# Fitting an antibody to the basic surface of ribosomal protein eL31

How does an antibody grip a surface crowded with positive charge? The site on eL31, an archaeal protein of the large ribosomal subunit, is rich in lysine and arginine, with a few aromatic and aliphatic residues among them. Acidic side chains can pair with those charges and nonpolar ones can cover the rest, but each must compete with water.

The target sequence: MSTESKTQTSGMEIVEERVYTIPLKDVKKAPTGKRSNKAVRILREFIAKHMKTENVIIDPAVNERIWMRGIEKPPRRIKVKALKDREGVVEVLLAEE

The starting antibody Fv: VH: EVQLQESGAELMKPGASVKISCKATGYTFTDHDIEWIKQRPGHSLEWIGEIDPEDGETYYNEKVKGKVTFTADASSNTAYMQLSSLTSEDSAVYYCARIDPDAAYWGQGTTLTVSS VL: DIELTQSPATLSVTPGDSVSLSCRASQSVHGNLHWYQQKSHESPRLLIKYVDTLESGIPSRFSGSGSGTDFTLSINSVETEDFGVYFCQQSAEEPYTFGGGTKLDIK

Predicted complex (target, then binder):
């Protein structure tokens, strides 16, 4: 079995990599003016739960995708790559196609 | 407590149409999609598609386009699936479900029997 | 469409045995693989989401593993209430698809 040990810009040593397609429909629990903010929170909570971490760093490109149609219209789903380092910090990037 | 209650069993003739309902309680109906899943006897589960009850937007498995139509009525907290031009291949149990990232809630299933 | 192939089709065991059920995808589904249990005359029950996250209320004897195209559901010390059919399901891309199922029978 091969591990995806990828070095990121900050010099992190990556010990775990996962790619997820995350539904963002829970944003409807927030007022329309806050839905893109809620989407980012849903994404963060998803990663924290499934990768068992308290420290999630979302790459700006992911934020740009969530806010692409403004604060009220986040995408239905978002595909991300999550890279966990030895210290338990997870960086979240847009997934390659 | 989230609950999805489907309509009762249906016995139909070929060529007819049927409408199966899914009434949601225990949550704000328009906050979550409703999924529809088919299971023929002795077969696996087949995703039919989903509807967003907030705006009525629908997404269908290409294999069932033209066969099914989803609707949702926010005033009654009920989603519907209509099947048209019934054949024996439509005999199955049909489930509605709400599937979140960290939980899933399924209706009890509606048995549809199409017999000549 | 992404095809999920489950094996074996039927697995006969005695309560207390430990078992592994296989799910293989026709292309990578990455971490978007889930497991359901269905008992006779019941709706499916979610066991595990995203490969290895155990759902609330599911006994710890259930666990999931794998990545990409090869996934395993493990049941440590099968109990009588565990008999039924197990399905894997992918959510990597629409249409979402299910495996053909593995029936867990009493020996």
């Amino acid at each position: 079995m091969s591990t995806e040990s990828k070095t990121q810009t900050s010099g992190m040593e990556i010990v775990e990599e996962r790619v997820y397609t995350i539904p963002l429909k829970d944003v409807k629990k927030a007022p329309t003016g806050k839905r893109s903010n809620k989407a980012v929170r849903i994404l963060r909570e998803f990663i924290a739960k499934h990768m068992k971490t308290e420290n999630v760093i979302i790459d700006p490109a992911v934020n740009e995708r969530i806010w692409m149609r403004g604060i009220e219209k986040p995408p239905r789903r978002i595909k991300v790559k999550a890279l966990k380092d030895r210290e338990g910090v997870v960086e979240v990037l847009l997934a390659e196609e | 407590e989230v609950q999805l209650q489907e309509s009762g069993a249906e016995l139909m003739k070929p060529g007819a149409s049927v409408k199966i309902s899914c009434k949601a309680t225990g949550y704000t109906f328009t906050d979550h999609d409703i999924e529809w899943i088919k299971q023929r006897p002795g077969h696996s589960l087949e995703w039919i598609g989903e509807i967003d009850p907030e705006d009525g937007e629908t997404y269908y498995n290409e294999k069932v386009k033209g066969k099914v139509t989803f609707t949702a009525d926010a005033s009654s907290n009920t989603a519907y699936m209509q099947l048209s031009s019934l054949t024996s291949e439509d005999s199955a149990v049909y489930y509605c479900a709400r599937i979140d990232p960290d939980a899933a809630y399924w209706g009890q299933g509606t048995t549809l029997t199409v017999s000549s | 469409d992404i095809e999920l192939t489950q094996s074996p089709a039927t697995l006969s065991v005695t309560p207390g045995d430990s078992v592994s059920l296989s799910c293989r995808a026709s292309q990578s589904v990455h971490g978007n693989l889930h497991w359901y249990q269905q008992k006779s005359h019941e709706s499916p029950r979610l066991l595990i989401k995203y490969v290895d996250t155990l759902e609330s209320g599911i006994p710890s004897r259930f666990s999931g593993s794998g990545s990409g195209t090869d996934f395993t559901l493990s049941i440590n010390s099968v109990e009588t209430e565990d008999f039924g059919v197990y399905f894997c399901q992918q959510s990597a891309e629409e249409p979402y698809t299910f495996g053909g199922g593995t029936k867990l029978d009493i020996k």

All structures and outcomes here are computed from models of the interface, not measured. H: and L: mark the antibody's heavy and light chains, and unprefixed residues belong to the target. Numbering runs sequentially along each chain and follows no antibody scheme. Each trial is made on, and compared with, the best design so far, the incumbent.

## 1. L:G31P

What is the expected binding outcome of L:G31P, in CDR-L1?

Prediction: Probably diminished binding. The glycine forms a backbone-to-backbone hydrogen bond with V19, on a target strand. Proline rests against Y20 and F46 but loses that bond, while L:H30 loses its packing on V19 and L:N32 its packing on Y20. With no amide hydrogen and a restricted backbone, proline likely spoils the loop's fit to the strand. The starting design remains the incumbent.

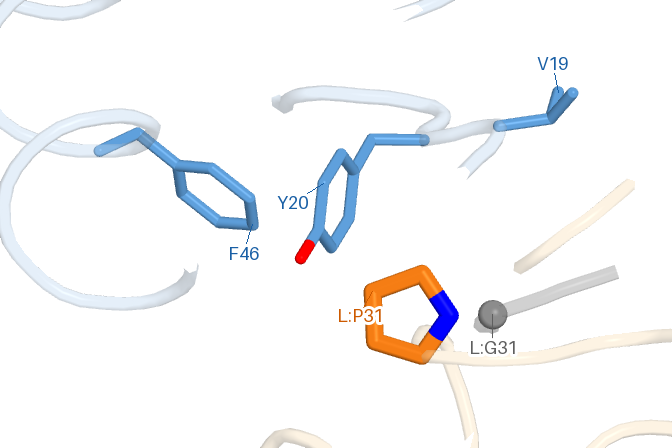
L:G31P beside V19, Y20 and F46, with the old side chain in gray, the new one in orange and target residues in blue. Only one of the repeated predictions is pictured each time, with dashes for its possible hydrogen bonds; only those that persist from model to model count as bonds in the text.

## 2. H:P101L

If we make H:P101L, in CDR-H3, do we lose affinity?

Prediction: No, we gain it. Proline and leucine both pack against P23 and F46, but the longer leucine may fill this nonpolar patch better. Elsewhere, H:D52 gains packing on K28 and H:R98 no longer crowds the like-charged K29, although H:E50 loses its salt bridge to R77. This variant becomes the incumbent.

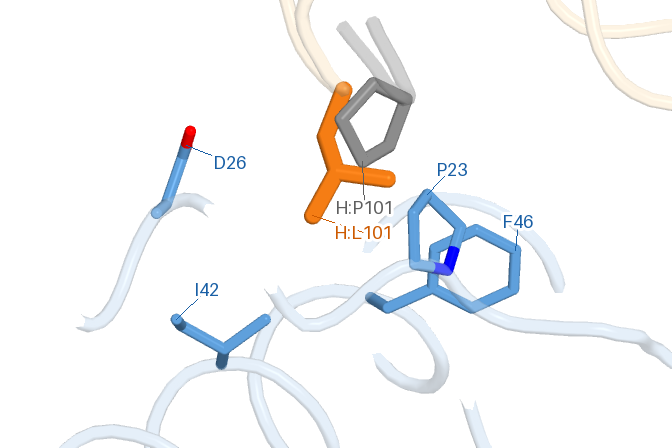
H:P101L with P23, D26, I42 and F46.

## 3. L:N32S, L:D52F and L:Y96R

Should L:N32S, L:D52F and L:Y96R, one in each light-chain CDR, go into affinity maturation together?

Prediction: No; they seem to undermine binding severely. L:S32 keeps the hydrogen bond to the T21 backbone but loses asparagine's packing on Y20 and T21. L:F52 replaces a salt bridge to R18 with packing. L:R96 gives up a hydrogen bond to R77 and brings positive charge near K25 and R76. Each could hurt, and this trial cannot divide the blame.

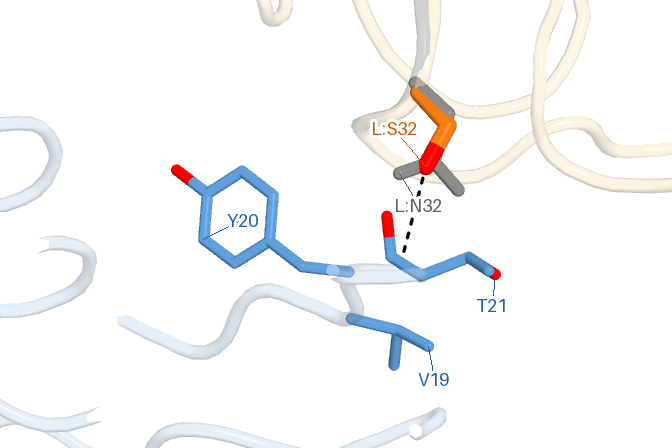
L:N32S with V19, Y20 and T21.

## 4. H:D33N

Is binding to the target diminished in the H:D33N variant?

Prediction: No, it is essentially undiminished. This CDR-H1 aspartate forms salt bridges with K25 and K28. Asparagine loses both, yet still packs on K25 and hydrogen-bonds to K28. A neutral polar group seems sufficient here, perhaps because other acids lie nearby. Without a gain, the incumbent stays.

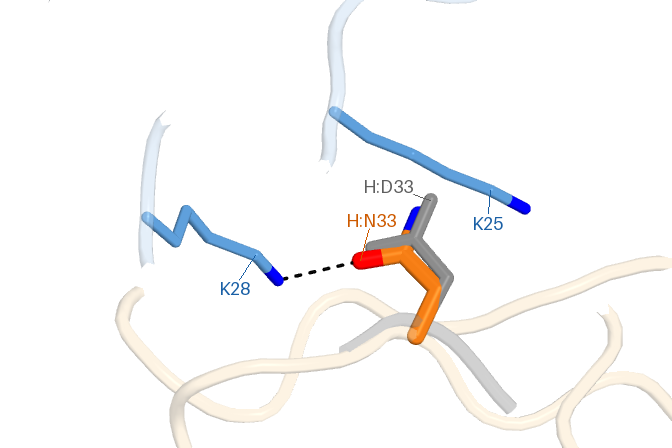
H:D33N with K25 and K28.

## 5. H:D52S, L:N32R and L:S91E

What should we expect from combining H:D52S, L:N32R and L:S91E?

Prediction: Probably much weaker binding. The model cannot place this variant reliably, so its contacts are unknown. In the incumbent, H:D52 in CDR-H2 pairs with K28, L:N32 fits against Y20 and T21, and L:S91 in CDR-L3 grazes T21. Removing an acid while putting two larger, charged residues near T21 may be too disruptive, but no single mutation can be blamed.

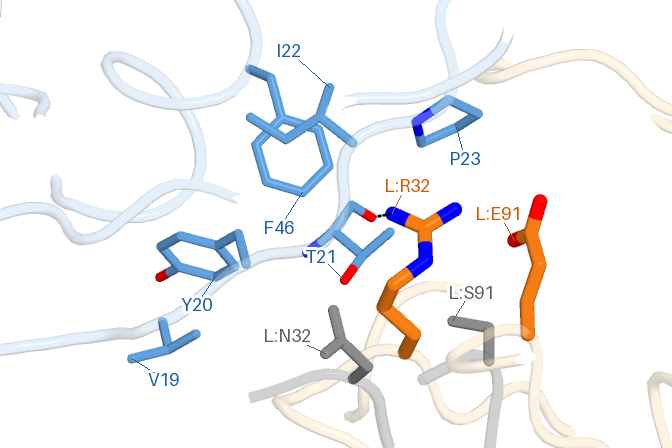
L:N32R and L:S91E with the target's V19 to P23 and F46.

## 6. L:A92P

Does L:A92P, in CDR-L3, cost us affinity?

Prediction: Yes, affinity falls. Alanine and proline each make only marginal contact with T21, but in the variant L:N32 loses its packing on that residue. The damage may therefore be indirect, with proline altering one loop enough to disturb its neighbor. We keep the alanine.

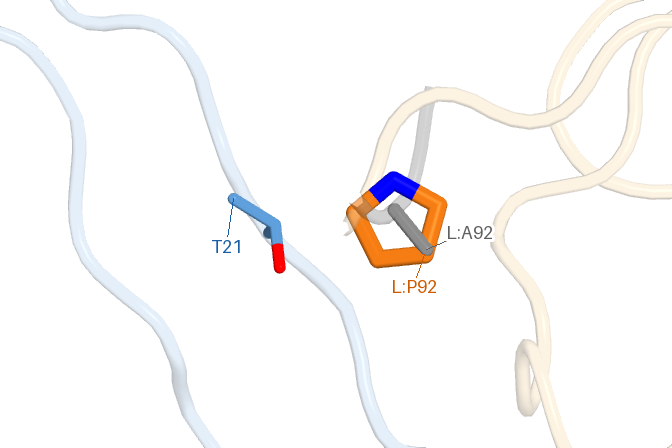
L:A92P with T21.

## 7. L:N32S

Should L:N32S go into affinity maturation on its own?

Prediction: No; it seems to weaken binding greatly. Serine again preserves the hydrogen bond to the T21 backbone while losing the packing on Y20 and T21. The bond alone is apparently not enough without asparagine's larger side chain to fill the space. This mutation could account for the loss in trial 3, though that does not clear its two companions.

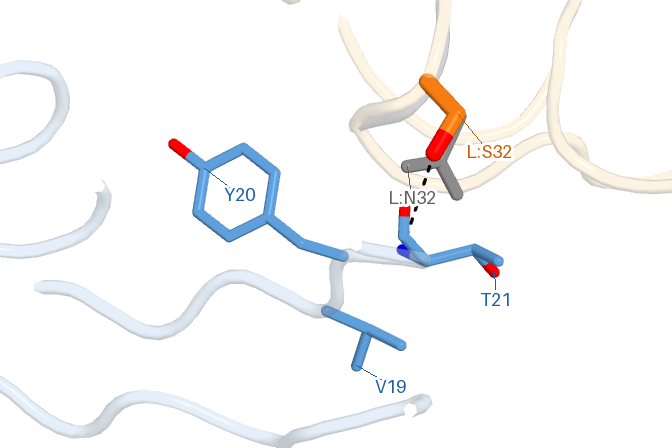
L:N32S with V19, Y20 and T21.

## 8. H:T30A, L:H30N and L:Y50R

Is binding diminished when H:T30A, L:H30N and L:Y50R come together?

Prediction: Yes, sharply, and no trustworthy bound arrangement emerges. In the incumbent, H:T30 in CDR-H1 only brushes K28, L:H30 in CDR-L1 rests on V19, and L:Y50 in CDR-L2 lies against Y20, F46 and H50. Arginine seems a poor substitute in that aromatic cluster on a basic protein, but its effect is not isolated. All three mutations are dropped.

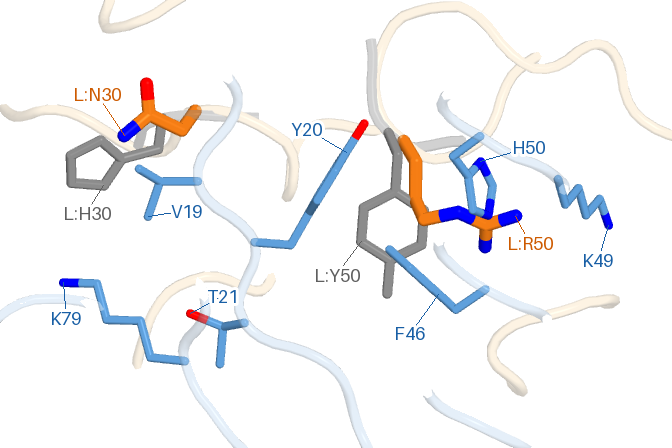
L:Y50R and L:H30N, overlaid on the incumbent's pose, with target residues including V19, Y20, F46 and H50.

## 9. H:H32N

What is the expected outcome of H:H32N, in CDR-H1?

Prediction: Probably unchanged binding. Histidine and asparagine both sit at the fringe of D26, K28 and K29. H:E50 regains its salt bridge to R77, while H:R98 again comes close to the like-charged K29, and these shifts may offset each other. The incumbent stays.

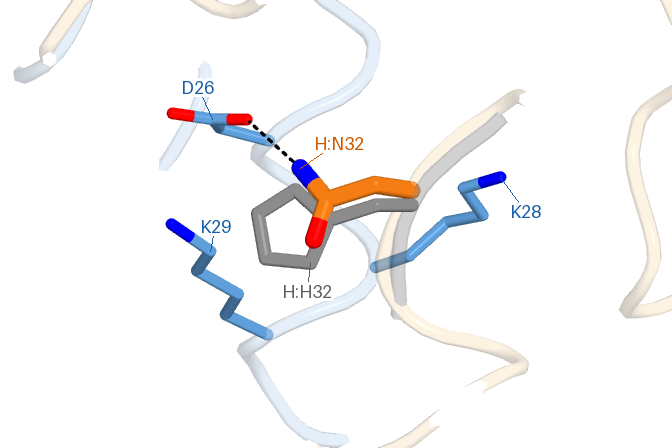
H:H32N with D26, K28 and K29.

## 10. H:D102Y

If we make H:D102Y, in CDR-H3, does affinity suffer?

Prediction: Yes, it falls. Aspartate forms a salt bridge with K49, on a target helix, whereas tyrosine only packs against it. A new backbone hydrogen bond between H:T30 and K28 does not make up the difference. Charge pairing appears more useful than bulk here, so the aspartate stays.

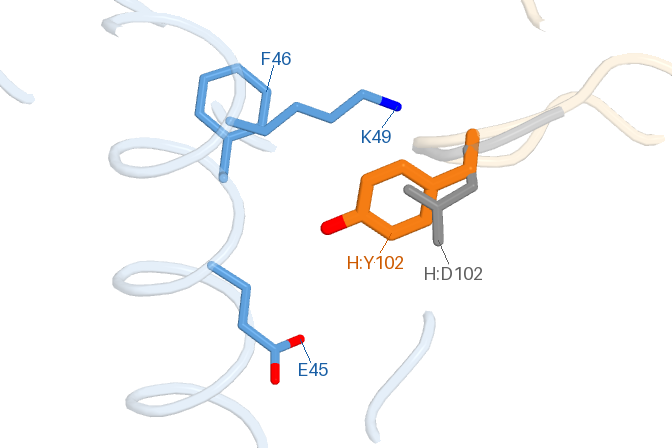
H:D102Y with E45, F46 and K49.

## 11. L:G31H

Should L:G31H, in CDR-L1, go into affinity maturation?

Prediction: Yes; it seems to boost binding. Histidine retains glycine's backbone hydrogen bond with V19 and adds packing on R18 and Y20. Set beside the proline of trial 1, this suggests that a side chain is welcome provided the backbone pairing survives. The new incumbent carries H:P101L and L:G31H.

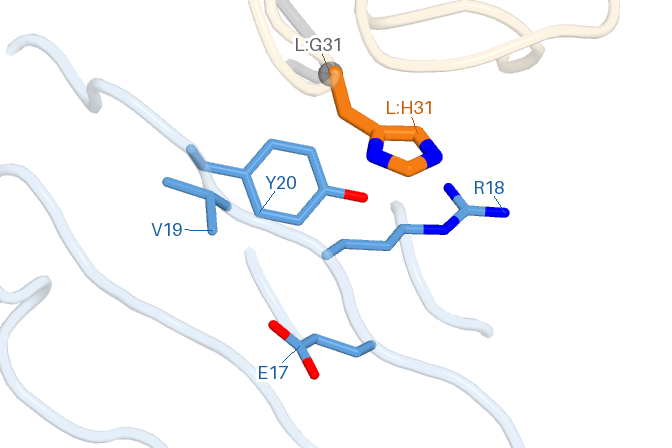
L:G31H with E17, R18, V19 and Y20.

## 12. H:T30I

Is binding diminished in the H:T30I variant?

Prediction: No, it is about the same. Threonine and isoleucine both have little contact with K28, so exchanging a hydroxyl for more hydrocarbon probably changes little that the target encounters. The incumbent keeps its threonine.

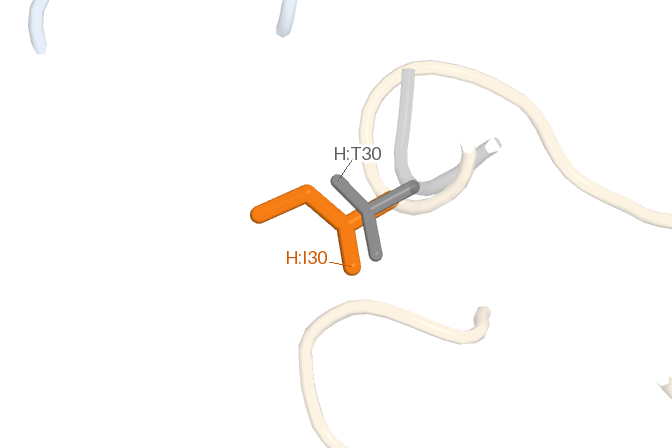
H:T30I, with no target residue close enough to draw.

## 13. H:P53T, L:H30D and L:T53F

What outcome do we expect from H:P53T, L:H30D and L:T53F together?

Prediction: Probably improved binding. L:D30 keeps histidine's packing on V19 and adds a salt bridge to K79. In CDR-L2, L:F53 gives up threonine's hydrogen bond to H50 but packs on both K49 and H50. In CDR-H2, H:T53 is as remote from K28 as the proline was. Elsewhere, L:N32 gains a second hydrogen bond to T21, and H:T30 gains a backbone bond with K28. The light-chain changes make chemical sense, but the credit belongs to the set, and all three enter the incumbent.

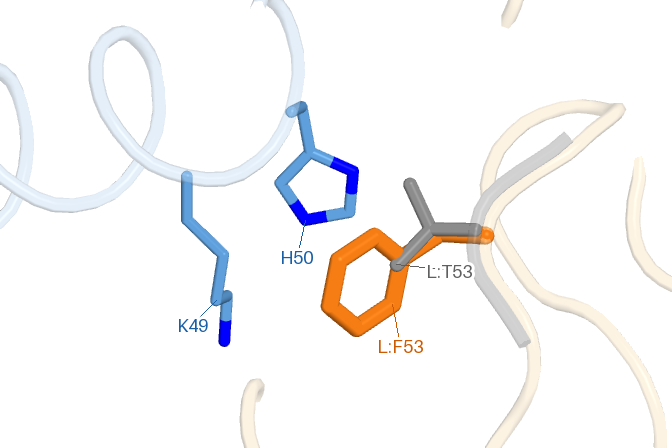
L:T53F with K49 and H50.

## 14. H:D100S

Do we lose affinity with H:D100S, in CDR-H3?

Prediction: No, affinity is kept, though not raised. Aspartate sits near the like-charged D26, and serine removes that pairing while hardly contacting D26 itself. Meanwhile H:D102 switches its salt bridge from K49 to K29. The apparent repulsion may have cost little, and the incumbent stays.

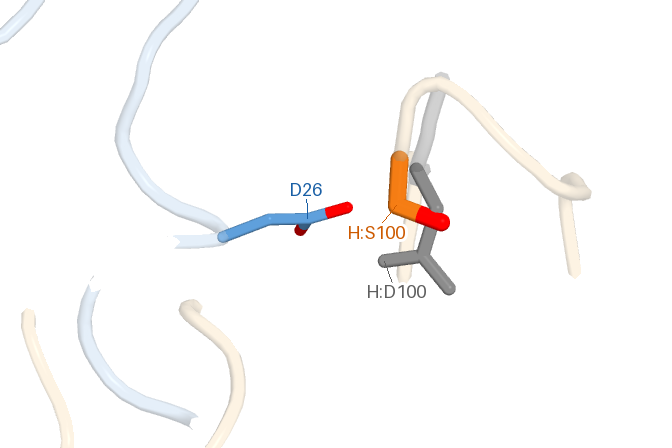
H:D100S with D26.

## 15. H:I99L

Should H:I99L, in CDR-H3, go into affinity maturation?

Prediction: Optional; binding seems unaffected. The two isomers differ only in branching, and neither does more than skim K25. The target probably has little chance to tell them apart. Isoleucine is retained.

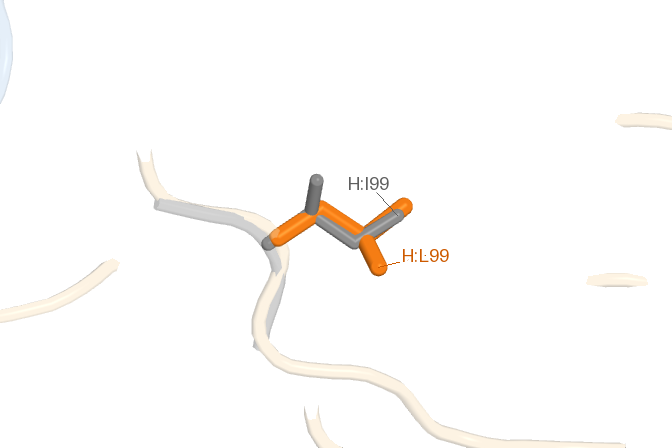
H:I99L, with no target residue near enough to show.

## 16. L:Y50I

Is binding diminished in the L:Y50I variant?

Prediction: Yes, greatly. Isoleucine touches the same Y20, F46 and H50 as tyrosine, and L:N32 loses the extra hydrogen bond to T21 gained in trial 13. These contacts do not fully explain so large a loss. A broad, flat ring probably fits among the target's three rings better than a short, branched chain. Tyrosine stays.

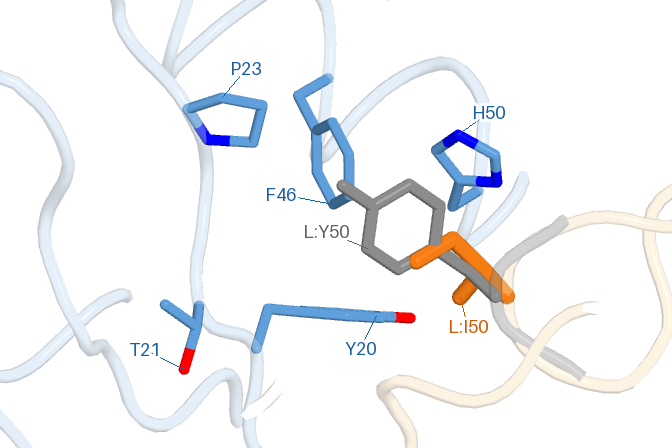
L:Y50I with Y20, T21, P23, F46 and H50.

## 17. L:S91A

What is the expected outcome of L:S91A, in CDR-L3?

Prediction: Probably unchanged binding. Both small residues make scant contact with T21, so the serine hydroxyl appears dispensable. L:E94 loses its packing on R77 without evident cost. The incumbent is unchanged.

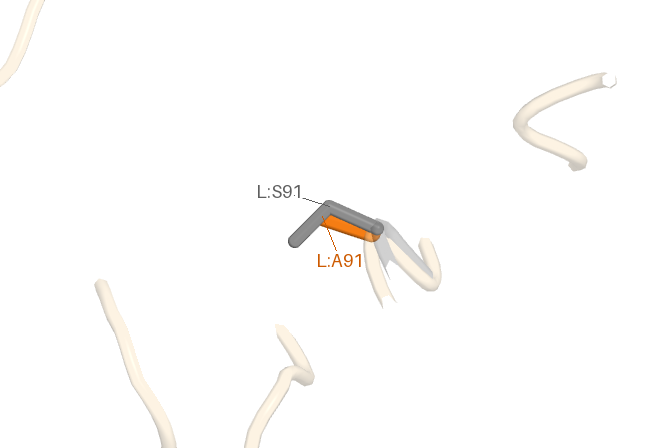
L:S91A, with no target residue within drawing range.

## 18. L:E94Y

If we make L:E94Y, in CDR-L3, do we lose affinity?

Prediction: No, affinity holds about level. Glutamate forms salt bridges with R76 and R77 and packs on R77, and tyrosine keeps only the packing. However, H:D33 and H:D52 now pair with R76, and L:S91 gains a backbone hydrogen bond with R77. These replacements may cover the loss. The incumbent keeps its glutamate.

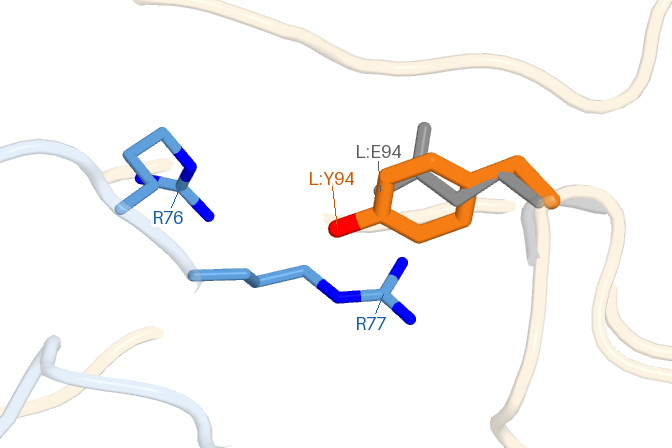
L:E94Y with R76 and R77.

## What this target wants

The best design is the incumbent from trial 13, carrying H:P53T, H:P101L, L:H30D, L:G31H and L:T53F. Its interface is modelled with confidence, and it is predicted to bind far better than the starting design.

Its sequence: VH: EVQLQESGAELMKPGASVKISCKATGYTFTDHDIEWIKQRPGHSLEWIGEIDTEDGETYYNEKVKGKVTFTADASSNTAYMQLSSLTSEDSAVYYCARIDLDAAYWGQGTTLTVSS VL: DIELTQSPATLSVTPGDSVSLSCRASQSVDHNLHWYQQKSHESPRLLIKYVDFLESGIPSRFSGSGSGTDFTLSINSVETEDFGVYFCQQSAEEPYTFGGGTKLDIK

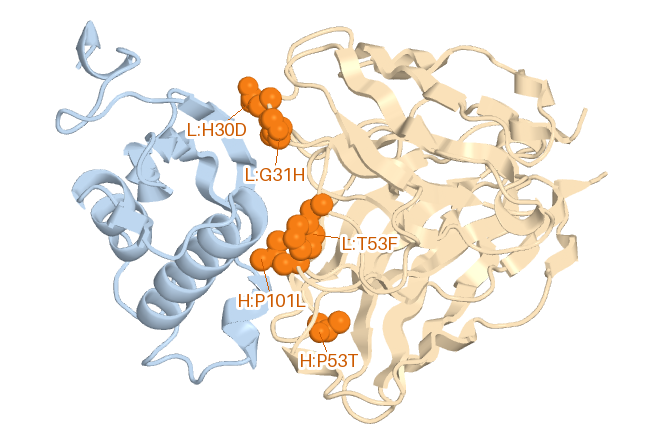
The final complex, with the target in pale blue, the antibody in pale orange and side chains that differ from the start as orange spheres.

The predictions favor close packing on the target's V19 to P23 stretch and the neighboring F46 and H50. That means tyrosine at L:50 among the rings, asparagine at L:32 against Y20 and T21, and leucine at H:101 over P23 and F46. At L:31, histidine adds packing while preserving the backbone bond to V19. Aspartate at L:30 and phenylalanine at L:53 extend this surface, though they are supported only as a set with H:T53.

Around this center, the models place acids against the target's lysines and arginines, but not all seem equally needed. H:102 favors aspartate over tyrosine, whereas H:33 accepts asparagine and L:94 accepts tyrosine, with other acids nearby.

The predictions argue against proline at L:31 or L:92, serine at L:32 and isoleucine at L:50. Added arginines also look risky, although they appear only in combinations. Modest substitutions at the fringe, at H:30, H:32, H:99, H:100 and L:91, are expected to change little.